Researcher: The target is an LHH domain-containing protein from Komagataeibacter sucrofermentans: MVGGAVERAAEGALPITEAVNEEIKAAKESISLIAKEVEPVVKAFKLDKSIVGEIITALASMGEANVYAEEGLKGAKVGEHAALIRSDIDLQQIDPVRHWTNAQRMERGLPPLTKTGELVELHRIGQKPNGPFAELTVDVFGDIAKAGNLFVKATGAVTELADFGKNASAYWRDRINAQTKQN

The starting design is a 66-residue minibinder: QSSSSSSFLSDDDLKSLQRSLRQAKDAFKTIVRAANNNDDDDDDDDDDDDDAAFLEWLRQALEEAQ

Computed backbone of the complex, before any changes:
Amino acid sequence: MVGGAVERAAEGALPITEAVNEEIKAAKESISLIAKEVEPVVKAFKLDKSIVGEIITALASMGEANVYAEEGLKGAKVGEHAALIRSDIDLQQIDPVRHWTNAQRMERGLPPLTKTGELVELHRIGQKPNGPFAELTVDVFGDIAKAGNLFVKATGAVTELADFGKNASAYWRDRINAQTKQN
Amino acid sequence: QSSSSSSFLSDDDLKSLQRSLRQAKDAFKTIVRAANNNDDDDDDDDDDDDDAAFLEWLRQALEEAQ
């Protein structure tokens, strides 16, 4: 049963016409279906209600979602955007080559390292341009590619490639805030 | 539950959920246009703000449906 949010959206449409009543009914039915059907994804990724719509809209397949779930990713808001983030990033861990902590790397817009020293790589969920990021490693990228689910209609635009680097750097700077809020 | 190996969602279930989200968004936009008494029938889709409004409305609606 949906509560008052649908009715609040309709308040300015007084008097309520039959057409508005039909849209109110349609909204309530759609919300009821969404609430019922979204629960497995919400539980798998611990999705806050504020990001569930973005994550669901972006997914290209459940094969993709299963890979993210097996990687242990959880939902978070990073800057203004939904993301599926890792829980295994240690901000204090030191890159043995540069002698920076993961926090220092991320402040500079660089990706952090996992506990085993792997570079974290950002993947646009469903390969949607400007869509939410998932935090993967090279090996997981290979698993997704072999599954074939992310190559449906996948085409990298030159503009997205150029913006990707800028967006990835901004993401990592914002990502520190998401990590510290978890603590 | 504990494991992702059981019947998570099918691809058809995902498509159905995405369809329901699209339908909810369409209904929300229609209701909001009626509430604003807006004669501007074609909003020309500068709708980053509309997406944010829809997502906040959706968050509230899902919270209340729990």

Where do they meet?

Modeller: The binder's two helices lie against a largely helical target surface, where nonpolar I31, I34, V38 and I56 are flanked by acidic E23 and E37. The binder's N-terminal loop reaches the target's P40, V41 and M62. All structures and binding effects here are computed predictions, not measurements. Each step changes the binder and is compared with the reference, the best design so far.

Researcher: What do S20D and L55V do?

Modeller: The pair is far inferior by the score. D20 keeps serine's contact with target I34 but puts a negative charge near E37, which probably repels it. In helix 2, L55 rests against target G53 and E54, whereas the shorter valine only grazes S50. Either change could be responsible.

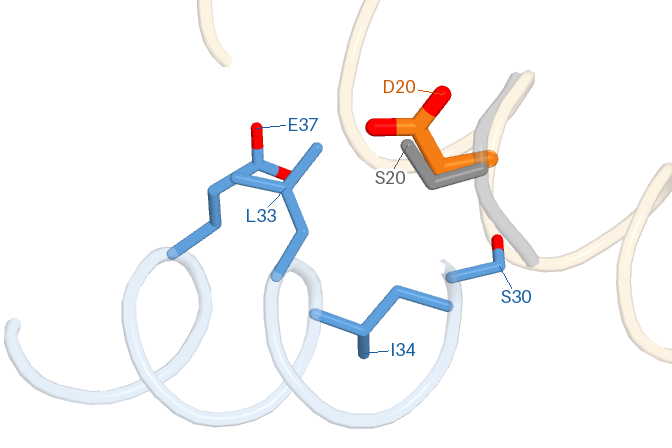
S20D near target S30, L33, I34 and E37, with the old side chain gray, the new one orange and target residues blue. Here and below, any dashes link polar atoms that lie close in one sampled model; some don't hold up in repeat predictions, and the text doesn't count them.

Researcher: And K15A with L58N?

Modeller: The predicted effect is strongly negative. K15 has no stable target contact, while L58 lightly touches target I31, I34 and G53. A polar asparagine may suit those greasy surroundings poorly, but the variant has no reliable placement to check this against.

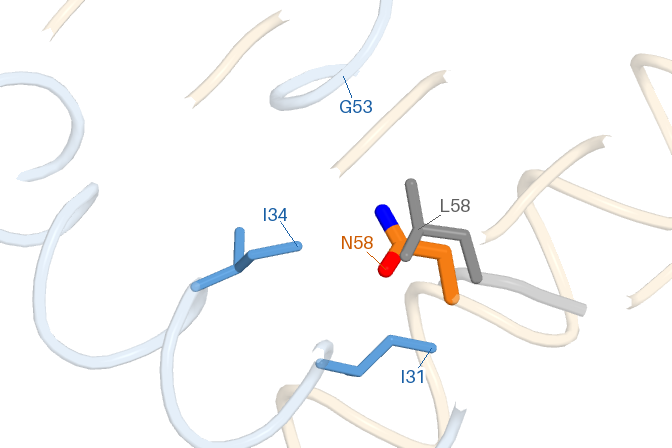
L58N with target I31, I34 and G53.

Researcher: What if L58N comes with F8M instead?

Modeller: That is also far inferior by the score. In the loop, F8 covers target P40, V41, A44 and M62, and methionine retains only P40. N58 brushes target V52 and G53, and binder W57 loses its hydrogen bond to the target's A5 backbone. Two poor results cast suspicion on L58N, though it never appears alone.

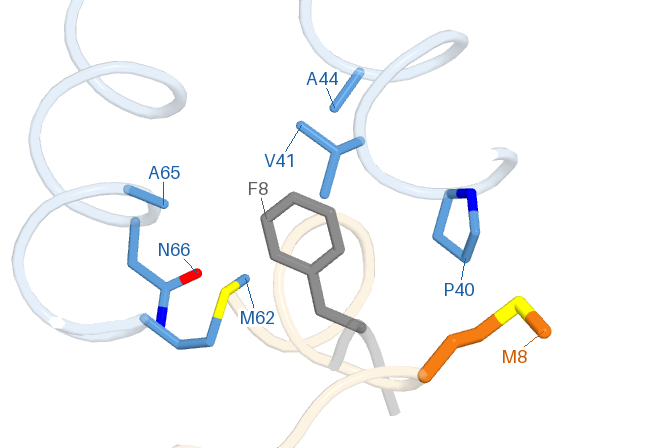
F8M with target P40, V41, A44, M62, A65 and N66.

Researcher: How about L17N and A35W?

Modeller: Their predicted effect is negative by a wide margin. In the reference, L17 nestles against target E37, V38 and I56, and binder A35 meets target A13. Asparagine gives up a hydrophobic side chain and tryptophan may crowd an alanine's space, but without a trustworthy pose both explanations are guesses.

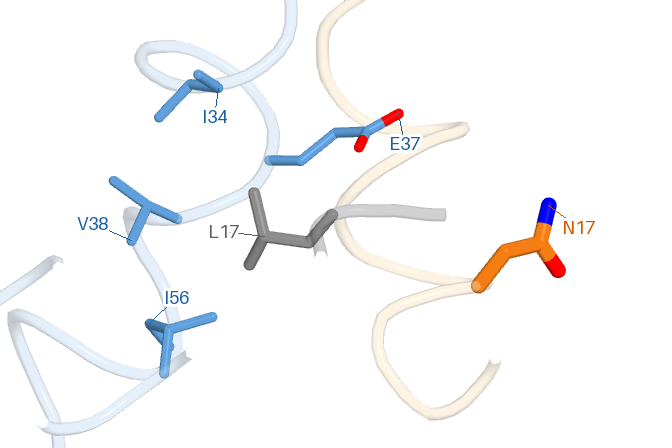
L17N laid onto the earlier design's pose, with target I34, E37, V38 and I56.

Researcher: What happens with L55I and L62A?

Modeller: By the score, the variant is much inferior, and its position on the target is uncertain. Alanine probably cannot cover target I34, A35 and K49 as L62 does. Isoleucine, like valine earlier, branches close to the backbone and may fit worse than L55 beside target G53 and E54.

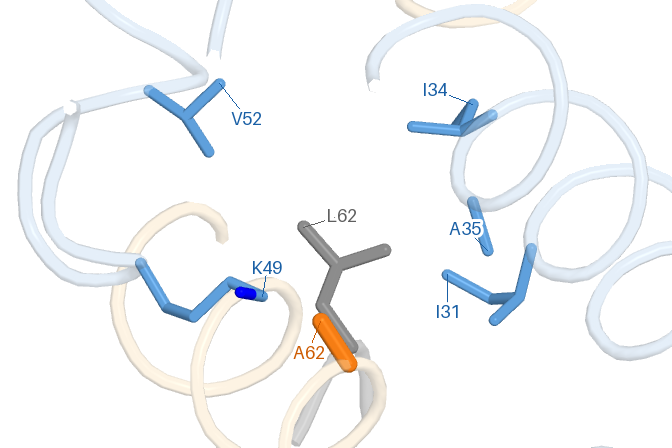
L62A laid onto the earlier design's pose, with target I31, I34, A35, K49 and V52.

Researcher: What about F8L with A27S?

Modeller: The predicted effect is positive, and this becomes the reference. L8 keeps target M62 but trades P40, V41 and A44 for A65 and N66. In helix 1, S27 still touches the target's A27, and its hydroxyl adds a hydrogen bond to target E23. The gain could come from that bond, the repacked loop or both.

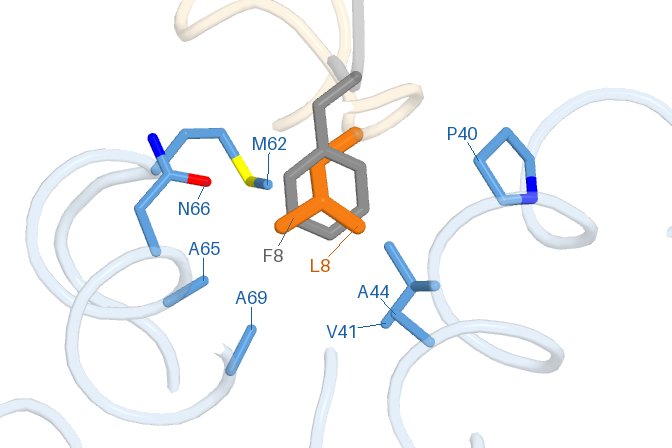
F8L with target P40, V41, A44, M62, A65, N66 and A69.

Researcher: From there, what do L14F and S20H do?

Modeller: The result is superior by the score, so both are carried into the new reference. F14 keeps leucine's contacts with the target loop at L59, S61 and M62, and its broader ring adds A60. H20 extends from target I34 to L33 and E37, hydrogen bonding to the carboxylate that D20 probably repelled. Binder D11 and Q18 lose hydrogen bonds to the target backbone, apparently an affordable cost. Neither change can take sole credit.

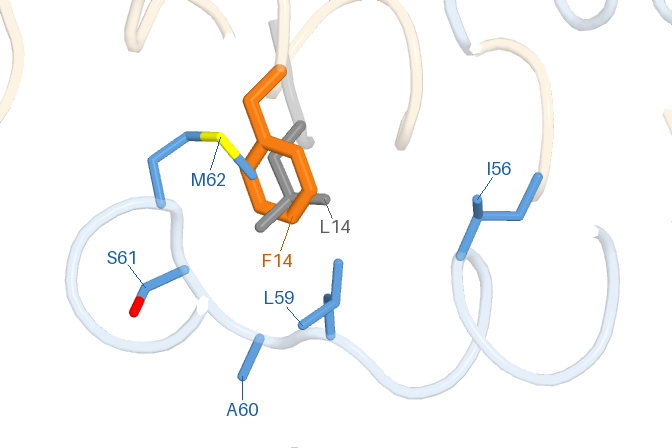
L14F with target I56, L59, A60, S61 and M62.

Researcher: How do L21V and A34R fare?

Modeller: They are level with the reference by the score, so it stays. L21 spans target I34, I56 and T57, while valine reaches only I34. Arginine's long chain firms up alanine's faint contact with target V20. The effects might cancel, or both might be small.

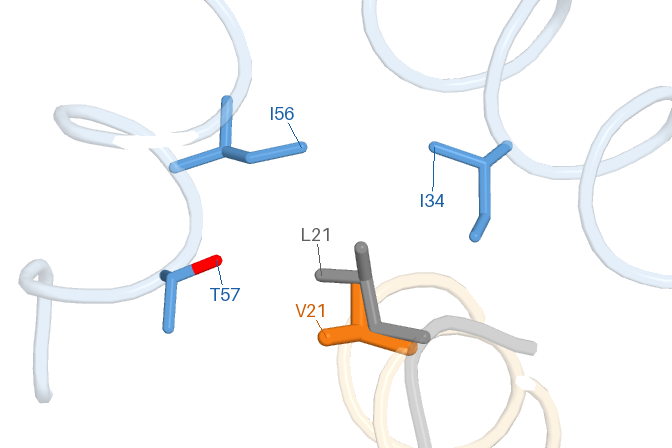
L21V with target I34, I56 and T57.

Researcher: And A34R paired with A52R?

Modeller: The predicted effect is neutral, and neither is kept. R34 again lies against target V20, while binder position 52 makes no lasting contact as either residue. New hydrogen bonds from the binder's loop to target N66 bring no evident benefit. This suggests A34R had little gain with which to offset L21V.

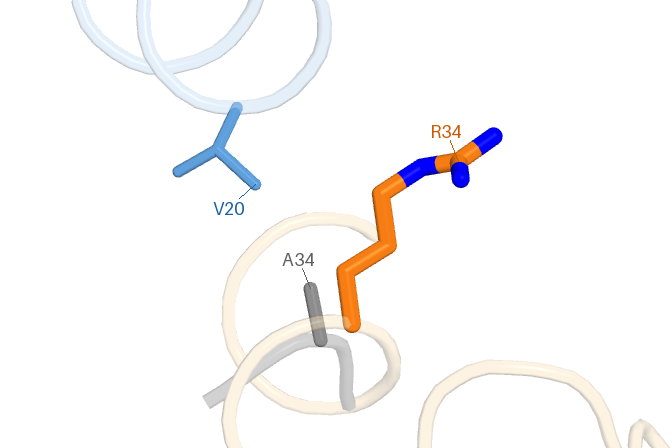
A34R with target V20.

Researcher: What comes of F54K and A61G?

Modeller: A large negative effect is predicted. Lysine loses F54's slight contact with target T57, and glycine removes the methyl group that A61 sets against target I31. The binder shifts, and its L58 leaves target G53. Glycine tends to destabilize helices and F54 may support the binder's fold, so the damage could extend beyond the lost contacts.

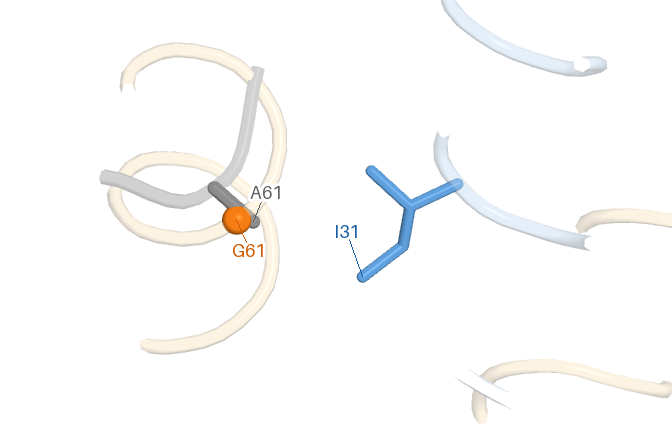
A61G with target I31.

Researcher: What about S5P and S6G in the loop?

Modeller: The score is essentially unchanged, and the reference stands. Proline drops S5's marginal contact with target E70, and G6 skims target N66, where serine had no regular partner. These peripheral positions seem to tolerate both a rigid residue and a flexible one.

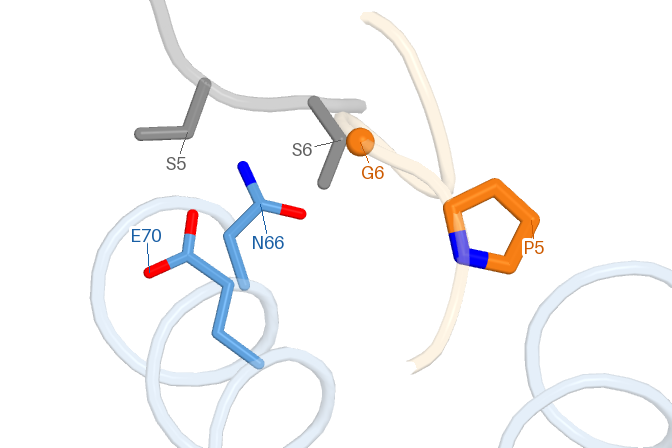
S6G and S5P with target N66 and E70.

Researcher: How does S16A with Q66K compare?

Modeller: It ties by the score and is not adopted. Alanine cannot make S16's hydrogen bond to target E37, and K66 puts a positive charge near target K49, which glutamine only brushed. The contacts don't explain why this costs so little. Perhaps H20 is partner enough for E37, and the terminal lysine can swing away.

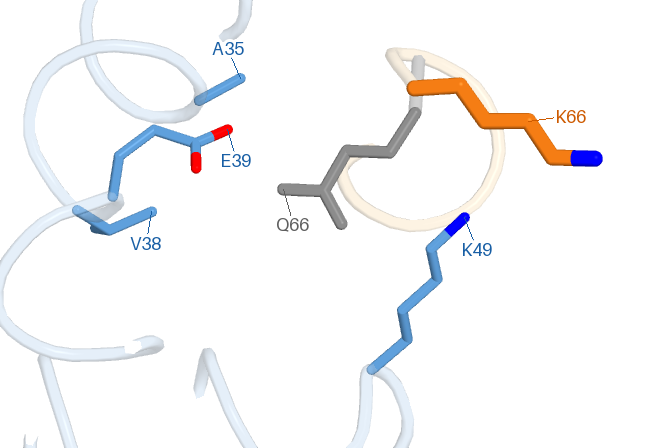
Q66K with target A35, V38, E39 and K49.

Researcher: And tyrosines, Q18Y and Q66Y?

Modeller: Here the predicted effect is negative. Y18 loses glutamine's light contact with target L59 and A60, while Y66 settles against target K49. That extra packing does not rescue the pair, and the contacts offer no clear cause for the decline.

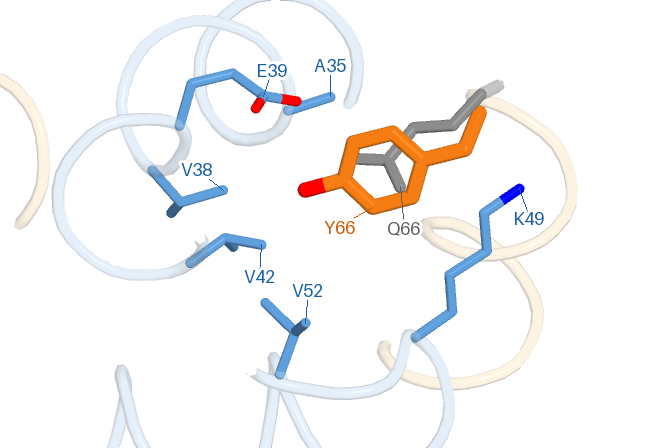
Q66Y with target A35, V38, E39, V42, K49 and V52.

Researcher: What do S6Q and L62V give?

Modeller: A design that is inferior by the score. Q6 only grazes target N66, though its binder neighbours gain hydrogen bonds there. L62 sits firmly on target I34 and A35, whereas valine scarcely reaches I31 and I34. Since position 6 tolerated glycine and L62A also featured in a poor variant, shortening L62 is the likelier cause.

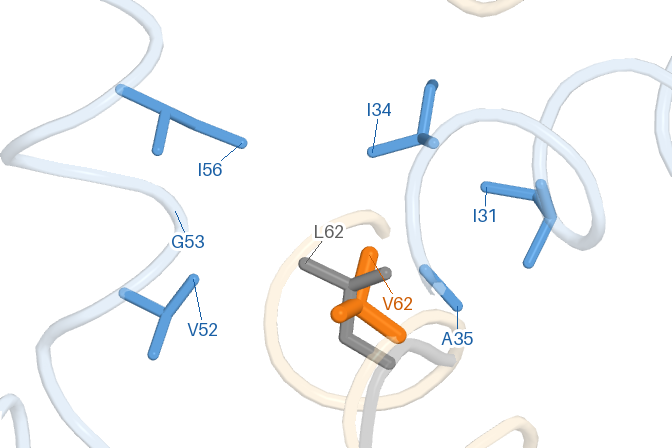
L62V with target I31, I34, A35, V52, G53 and I56.

Researcher: How about S5K and A65T?

Modeller: No real difference is predicted, so the reference remains. K5 forms no steady contact, even with the oppositely charged target E70 that serine skimmed. T65 touches target I31 and A35 as lightly as alanine does, so its extra bulk seems to find little use.

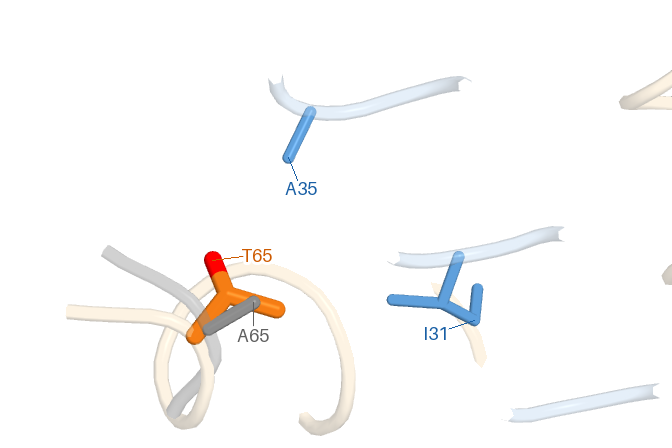
A65T with target I31 and A35.

Researcher: Which design is best overall?

Modeller: The one carrying F8L, A27S, L14F and S20H. It is superior to the start by the score, and its interface is confidently predicted: QSSSSSSLLSDDDFKSLQRHLRQAKDSFKTIVRAANNNDDDDDDDDDDDDDAAFLEWLRQALEEAQ

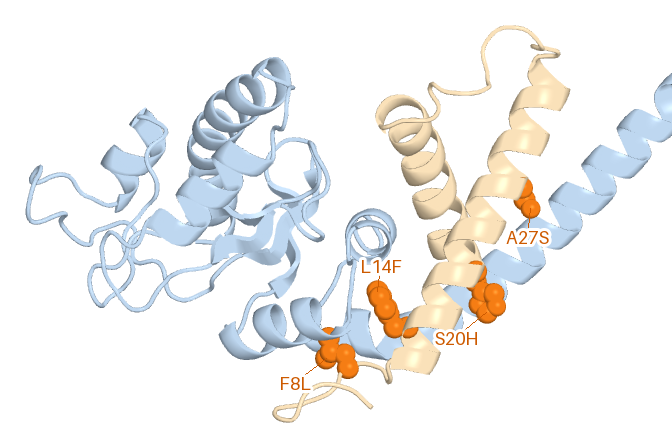
The whole final complex, with the target pale blue, the binder pale orange and side chains that differ from the start as orange spheres.

Researcher: So what does this target want from a binder?

Modeller: The predictions favor broad hydrophobic coverage with hydrogen-bond donors at the acidic edges, though paired changes leave individual contributions uncertain. Binder L8, L9 and aromatic F14 gather around target M62, with L8 also meeting A44, F45 and A65 in the final model. Binder L17 and L21 cover the patch formed by target I34, V38 and I56. Binder H20 and S27 supply hydrogen bonds to target E37 and E23.

On helix 2, the predictions favor leucines at 55, 58 and 62, along the target's G53, E54 and T57 and its I34 and A35, with binder W57 and A61 against target I31. They argue against a negative charge at binder position 20, asparagine at 17 or 58, shorter or beta-branched replacements at 55 and 62, and probably glycine at 61. The changes tried at binder positions 5, 34, 52 and 65 make little predicted difference, so an added contact need not mean better expected binding.